Biochemist: The target is an IS110 family transposase from Streptococcus pneumoniae, possibly a single domain of it: MDNQVDLKYYIWRYSHALCGIDVAKNKHDVTALNVSGKTVLKPLTFSNNKAGFELLDLSLRQLNQDYLIALEDTGHYAFNLLNFLHEQGYKVYTY

The starting nanobody, numbered sequentially, is: DVQLVESGGGLVQPGGSLRLSCAASESFFRGNDMAWYRQGPGEQRELVAVINDDGIAAYADSVKGRFTISRDNAKNMVYLLMSNLRPEDTAVYYCNRDGDGPWGQGTQVTVSS

Predicted complex (target, then binder):
Amino acid sequence: MDNQVDLKYYIWRYSHALCGIDVAKNKHDVTALNVSGKTVLKPLTFSNNKAGFELLDLSLRQLNQDYLIALEDTGHYAFNLLNFLHEQGYKVYTY
Amino acid sequence: DVQLVESGGGLVQPGGSLRLSCAASESFFRGNDMAWYRQGPGEQRELVAVINDDGIAAYADSVKGRFTISRDNAKNMVYLLMSNLRPEDTAVYYCNRDGDGPWGQGTQVTVSS
């Protein structure tokens, strides 16, 4: 158990809000927690296209948190989202 | 086949209102988040508002509180209700989902003091 503690998760607890994205083919779902573990972004669905990525970006920016964004790197389905997140300067943790 | 037709633009005085419409082909619209963009004279195209399939919207700071995006999924329509218009809102307005095109012809909004 102790040797499975993710050091990125530990850093998250002290320095970043956690933004978790459930990646799918056509749409993604996102929620976000602040550093105390409280939900600050209720589950939101956004399209796997530029308009959806803009909805995500605007929603996160209005909450004014310092995010670590976590998502499974599914390759094909996540490719455009990952590119957008990197272009906007978000910190992304893939697993 | 992608079809996008923006309409409802015109010449208005500062403080006026307009309602823009976007008719999109079903294949472009169905199940997708949709957005309004605008391009002013000599400017780059910028995001104005976005709305997801469930009707949840977000707005650029420059229009928040003055503009309202909405959609009618049965008709494949997106709307932008613009209130308290300012000269700075003068632009060609476009609807889209991909941000890169294809683009419709847009609809011109001119706010003249």

Structural biologist: Every structure and binding effect here is computed, not measured.

Biochemist: The first mutant has D33→T in the nanobody's CDR1 and D98→S in CDR3. D33 hydrogen-bonds to target S47 and packs against F46, A51 and G52; D98 grazes target N49 and K50. Do these changes damage binding?

Structural biologist: They do; predicted binding suffers badly against the starting design, our baseline. No reliable pose emerges, and either change could be responsible.

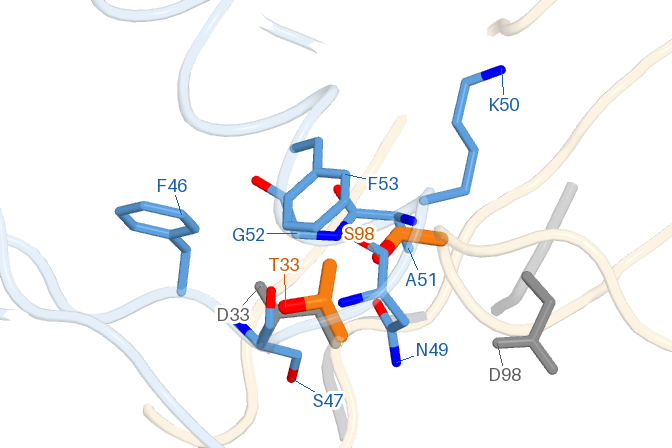
D33→T and D98→S near target S47, N49 and K50, with old side chains gray, new ones orange and target residues blue. In every panel, a dashed line is a polar contact in that particular model; the text counts only contacts that most of the models share.

Biochemist: Which way do N32→T and A35→L in CDR1 move binding? N32 hydrogen-bonds to target N49, and A35 brushes target A51.

Structural biologist: Sharply downward in the prediction, with no settled pose. Threonine may miss the bond, or leucine may crowd the helix.

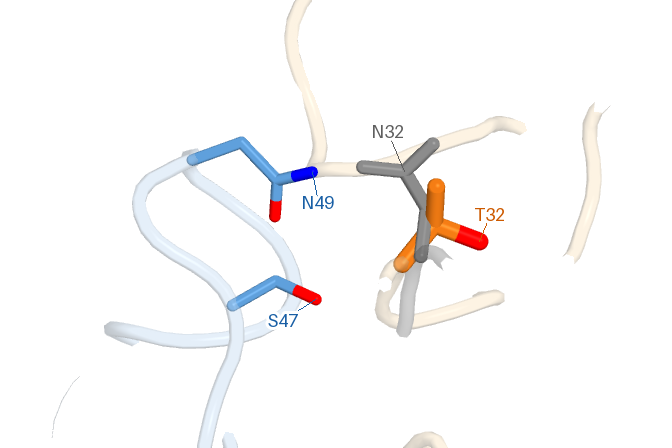
N32→T beside target S47 and N49.

Biochemist: Do V50→Y in CDR2 and G99→F in CDR3 help or hurt? V50 rests on target A51 and L55, while G99 skims target K50.

Structural biologist: They hurt predicted binding greatly, leaving no dependable placement. Either aromatic ring might be too large for its space.

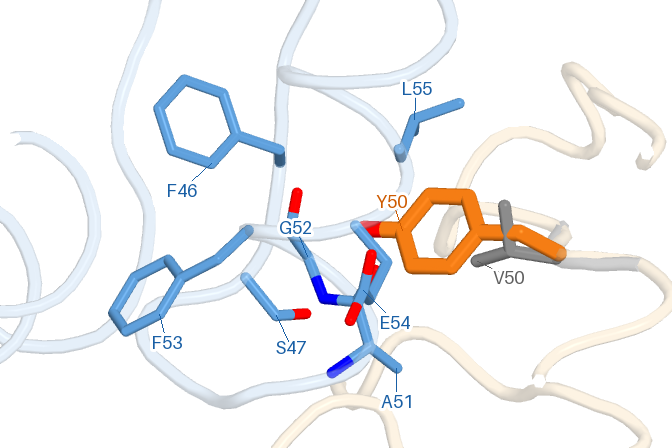
V50→Y near target A51, E54 and L55.

Biochemist: Is D33→S with A58→W damaging? D33 bonds to target S47, and A58 in CDR2 lies against target L58.

Structural biologist: It is; computed binding falls steeply and the pose becomes uncertain. Tryptophan could overfill the alanine's spot, though this pair alone can't establish that.

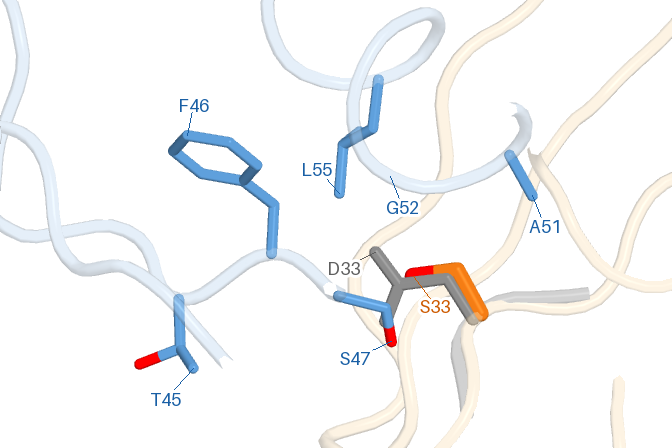
D33→S near target F46, S47 and A51.

Biochemist: Where do D33→V and Y59→I take binding? Besides D33's bonds to target S47, there is Y59 in CDR2, just reaching target L58.

Structural biologist: Far downward, the model says, with no trustworthy pose. Valine cannot make side-chain hydrogen bonds, which may contribute.

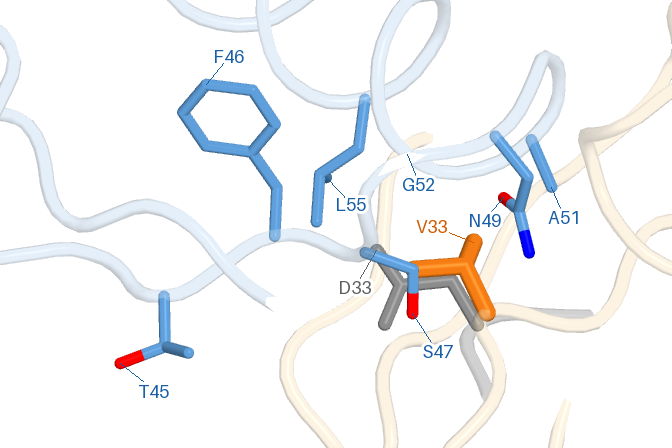
D33→V near target S47, A51 and G52.

Biochemist: Do A58→L, R97→F and D98→W help or hurt? A58 meets target L58, R97 in CDR3 bonds backbone to backbone with target A51, and D98 grazes target N49 and K50.

Structural biologist: They hurt, with a large predicted loss and no clear pose. Added hydrophobic bulk may obstruct a close approach to the helix.

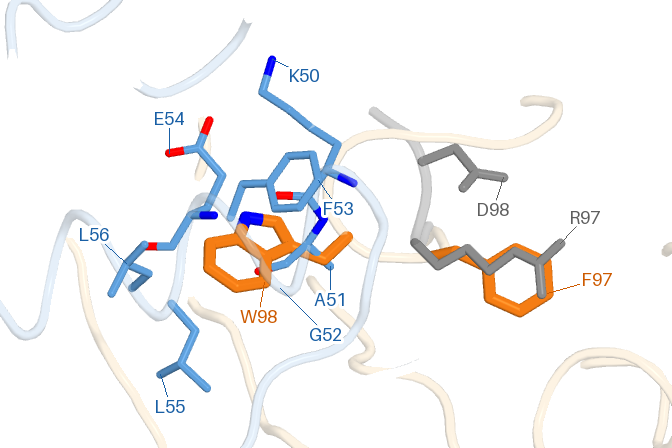
D98→W and R97→F near target K50, A51 and E54.

Biochemist: Assess whether N32→D, plus D54→E and I56→R in CDR2, damages binding. N32 bonds to target N49, D54 brushes target T45, and I56 leans on target L44.

Structural biologist: It doesn't; predicted binding is about level, so the baseline stays. D32 loses the bond, and E54 still only brushes target T45. R56 keeps the packing and adds hydrogen bonds to the backbone of target K42 and P43. Gain and loss may cancel.

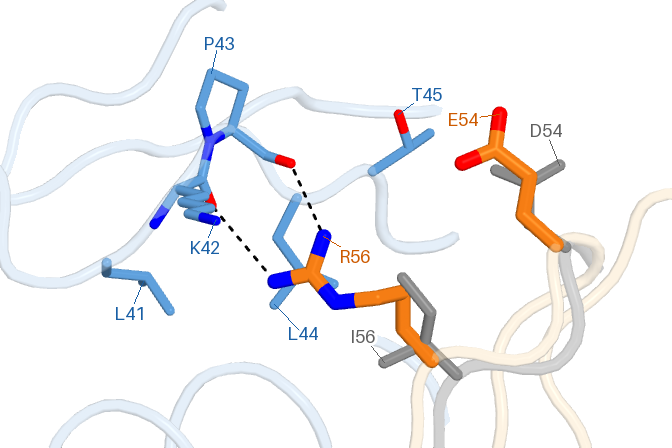
I56→R and D54→E near target K42, P43, L44 and T45.

Biochemist: In what direction do D53→L and D98→N move things? D53 in CDR2 forms a salt bridge with target K27; D98 lies near target N49 and K50.

Structural biologist: Steeply downward for predicted binding, with no firm pose. Leucine cannot form that bridge, and both changes remove negative charge near target lysines, a plausible cost.

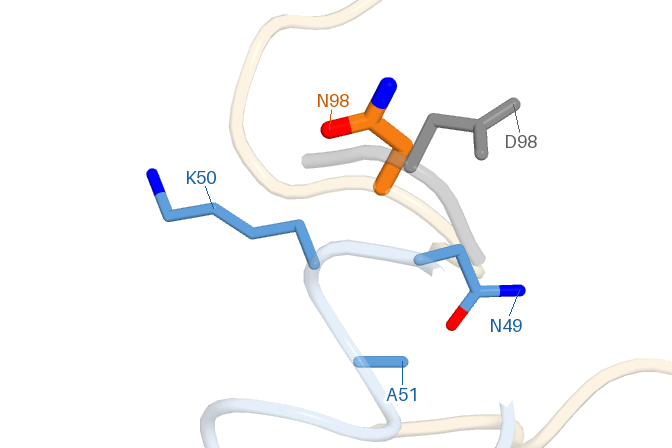
D98→N near target N49, K50 and A51.

Biochemist: Do N52→T and A57→T in CDR2, with G101→E in CDR3, help or hurt? N52 bonds to target T45's backbone and contacts L55. A57 grazes target L55, and G101 has no lasting contact.

Structural biologist: They hurt severely in the prediction, and the placement is unreliable. The shorter threonine at 52 may not reach the target's strand.

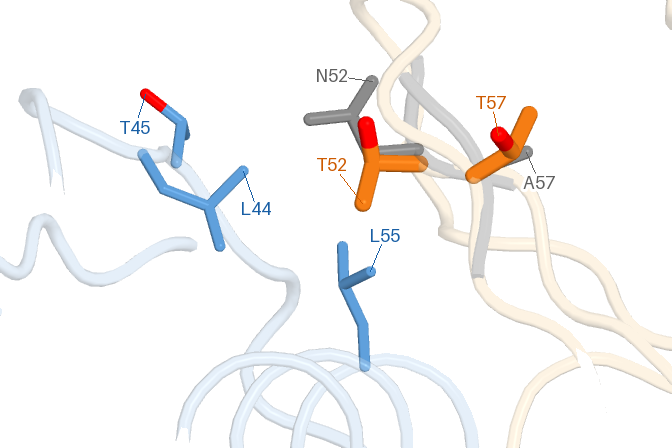
N52→T and A57→T near target L44, T45 and L55.

Biochemist: Does G31→E in CDR1, paired with D33→T, damage binding? G31 skims target K27 and S47, and D33 bonds to target S47.

Structural biologist: It doesn't; predicted binding improves, and this becomes the baseline. T33 keeps the S47 bonds and trades packing on target F46 for L55. Framework Y37 now bonds to and packs against target E54. Threonine offers both a hydroxyl and a methyl, which seems to suit this spot. E31 still only skims the target, and since T33 fared poorly alongside S98, its companions matter.

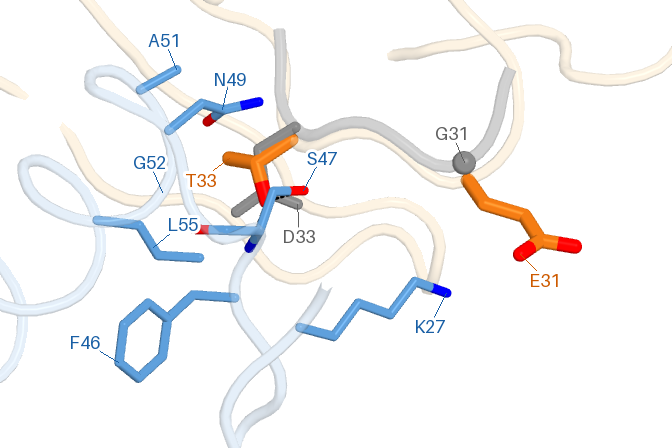
D33→T and G31→E near target K27, S47, A51 and L55.

Biochemist: From there, which way do E31→G and T33→S move binding? E31 lies lightly by target K27 and S47; T33 bonds to target S47 and packs against A51, G52 and L55.

Structural biologist: Downward, as modelled. S33 keeps the bonds but packs only on target A51, and G31 grazes only target K27. The missing methyl may matter, as may the charge. Since serine supports a pose here, tryptophan at 58 probably explains the earlier S33 mutant's collapse.

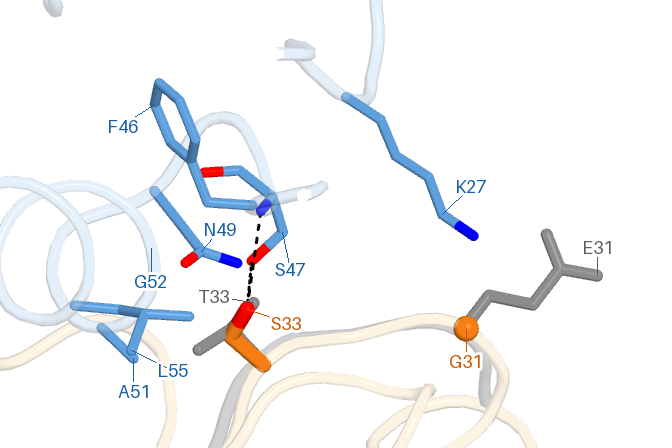
T33→S and E31→G near target K27, S47, A51 and L55.

Biochemist: Do A58→L and Y59→F help or hurt? A58 packs against target L58, which Y59 only brushes.

Structural biologist: They hurt predicted binding heavily, with no credible pose. Leucine again appears too big at 58, though tyrosine's hydroxyl is lost too.

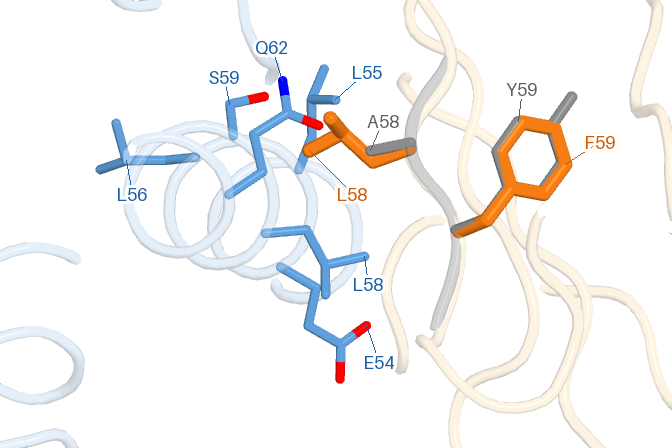
A58→L and Y59→F near target L55, L58 and Q62.

Biochemist: Is T33→H with A58→F damaging? T33 bonds to target S47, and A58 sits against target L58.

Structural biologist: It is; computed binding drops drastically and no pose stands out. Both rings probably demand more room than these sites offer.

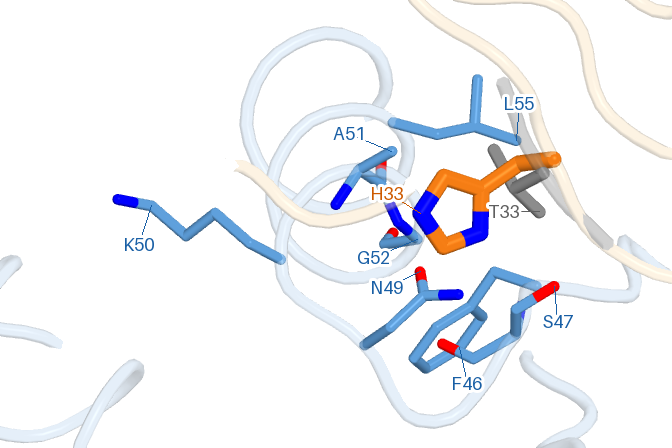
T33→H near target S47, A51 and G52.

Biochemist: Where do R97→K and G101→D move binding? R97 rests on target N49 and bonds backbone to backbone with K50 and A51. G101 makes no regular contact.

Structural biologist: Upward in the prediction, giving a new baseline. K97 keeps the backbone bonds but loses the N49 packing, D101 stays clear of the target, and binder V50 loses target A51. These contacts don't explain the gain.

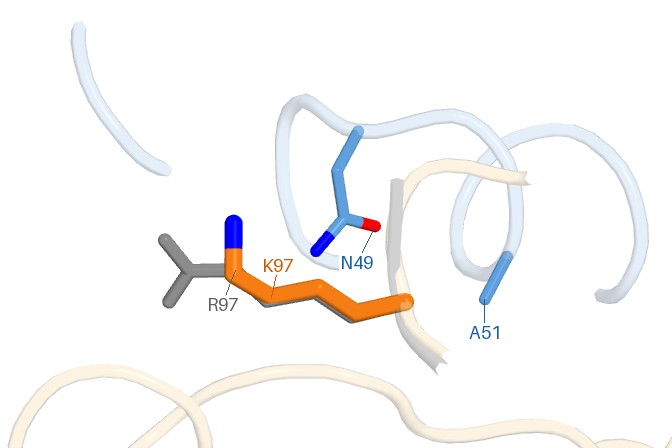
R97→K near target N49 and A51.

Biochemist: Do N52→F and I56→P help or hurt? N52 bonds to target T45's backbone and touches L55; I56 covers target L44.

Structural biologist: They hurt predicted binding greatly, and the nanobody docks differently. F52 lands on target L41 and S59, with P56 grazing target Q62. Losing both holds on the strand may let it shift.

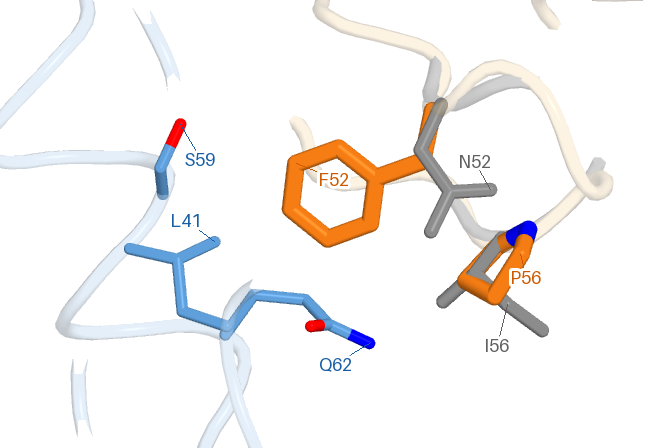
N52→F and I56→P near target L41, S59 and Q62, with the old binder laid onto the new pose.

Biochemist: Assess whether V50→P, A58→V and D98→G damage binding. V50 now packs against target E54 and L55, A58 meets target L58, and D98 grazes target N49 and K50.

Structural biologist: They don't; predicted binding improves, and all three enter the baseline. P50 keeps target L55, V58 spans target L55 and L58, and G98 brushes target K50 and A51. Binder Y59, through its backbone, and framework D61 and K64 gain hydrogen bonds to target Q62. Compact side chains may seat the helix better, but no single change can take the credit.

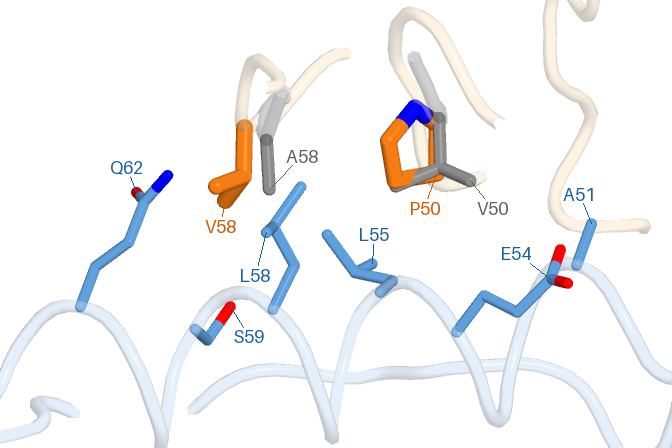
V50→P and A58→V near target E54, L55, L58 and Q62.

Biochemist: Which way do P50→V and K97→R move binding? P50 contacts target L55; in this baseline K97 packs on target N49 and bonds to A51's backbone.

Structural biologist: Downward, by the computation. V50 retains target L55, and R97 keeps the backbone bond but loses target N49. That small difference hardly explains it, but at least one of P50 and K97 appears useful.

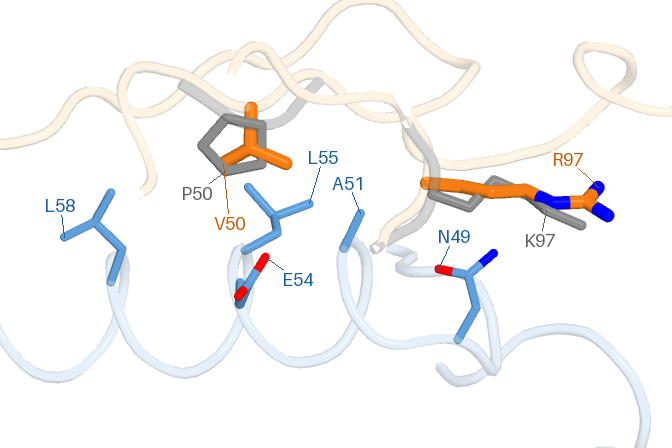
K97→R and P50→V near target N49, A51 and L55.

Biochemist: Do T33→P, P50→V and V58→A help or hurt? T33 bonds to target S47, P50 meets target L55, and V58 covers target L55 and L58.

Structural biologist: They hurt predicted binding badly, leaving no convincing pose. V50 and A58 both occur in designs that dock, so suspicion falls on P33, which has neither a hydroxyl nor a backbone NH to offer target S47.

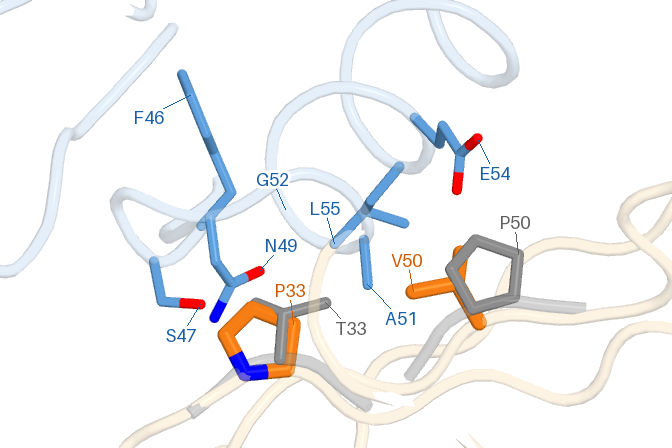
T33→P and P50→V near target S47, A51 and L55.

Biochemist: Which design is best overall?

Structural biologist: The one carrying G31→E, D33→T, V50→P, A58→V, R97→K, D98→G and G101→D. It has a confidently modelled interface and is predicted to bind far better than the start: DVQLVESGGGLVQPGGSLRLSCAASESFFRENTMAWYRQGPGEQRELVAPINDDGIAVYADSVKGRFTISRDNAKNMVYLLMSNLRPEDTAVYYCNKGGDDPWGQGTQVTVSS

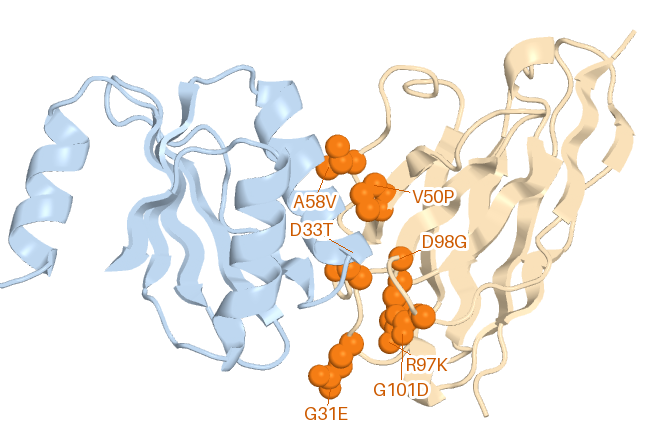
The final complex, with the target pale blue, the binder pale orange and side chains that differ from the start as orange spheres.

Biochemist: So what does this target want from a binder?

Structural biologist: Along its strands, the predictions favor precise polar contacts: a small hydrogen-bonding residue at binder 33, preferably threonine, for target S47; asparagine at 52 for target T45's backbone; and aspartate at 53 for target K27. Position 56 covers target L44, with isoleucine or apparently arginine.

Against the helix, they favor compact nonpolar residues, P50 and V58, on target L55 and L58, with K97's backbone meeting target A51. Around these, N32 bonds to target N49, Y37 and L47 meet target E54, and Y59, D61 and K64 engage target Q62.

They disfavor leucine or aromatics at 58, rings at 33 or an aromatic at 50, and removing the polar anchors at 33, 52 and 53. Because the changes come in groups, most of these single-position preferences remain inferences.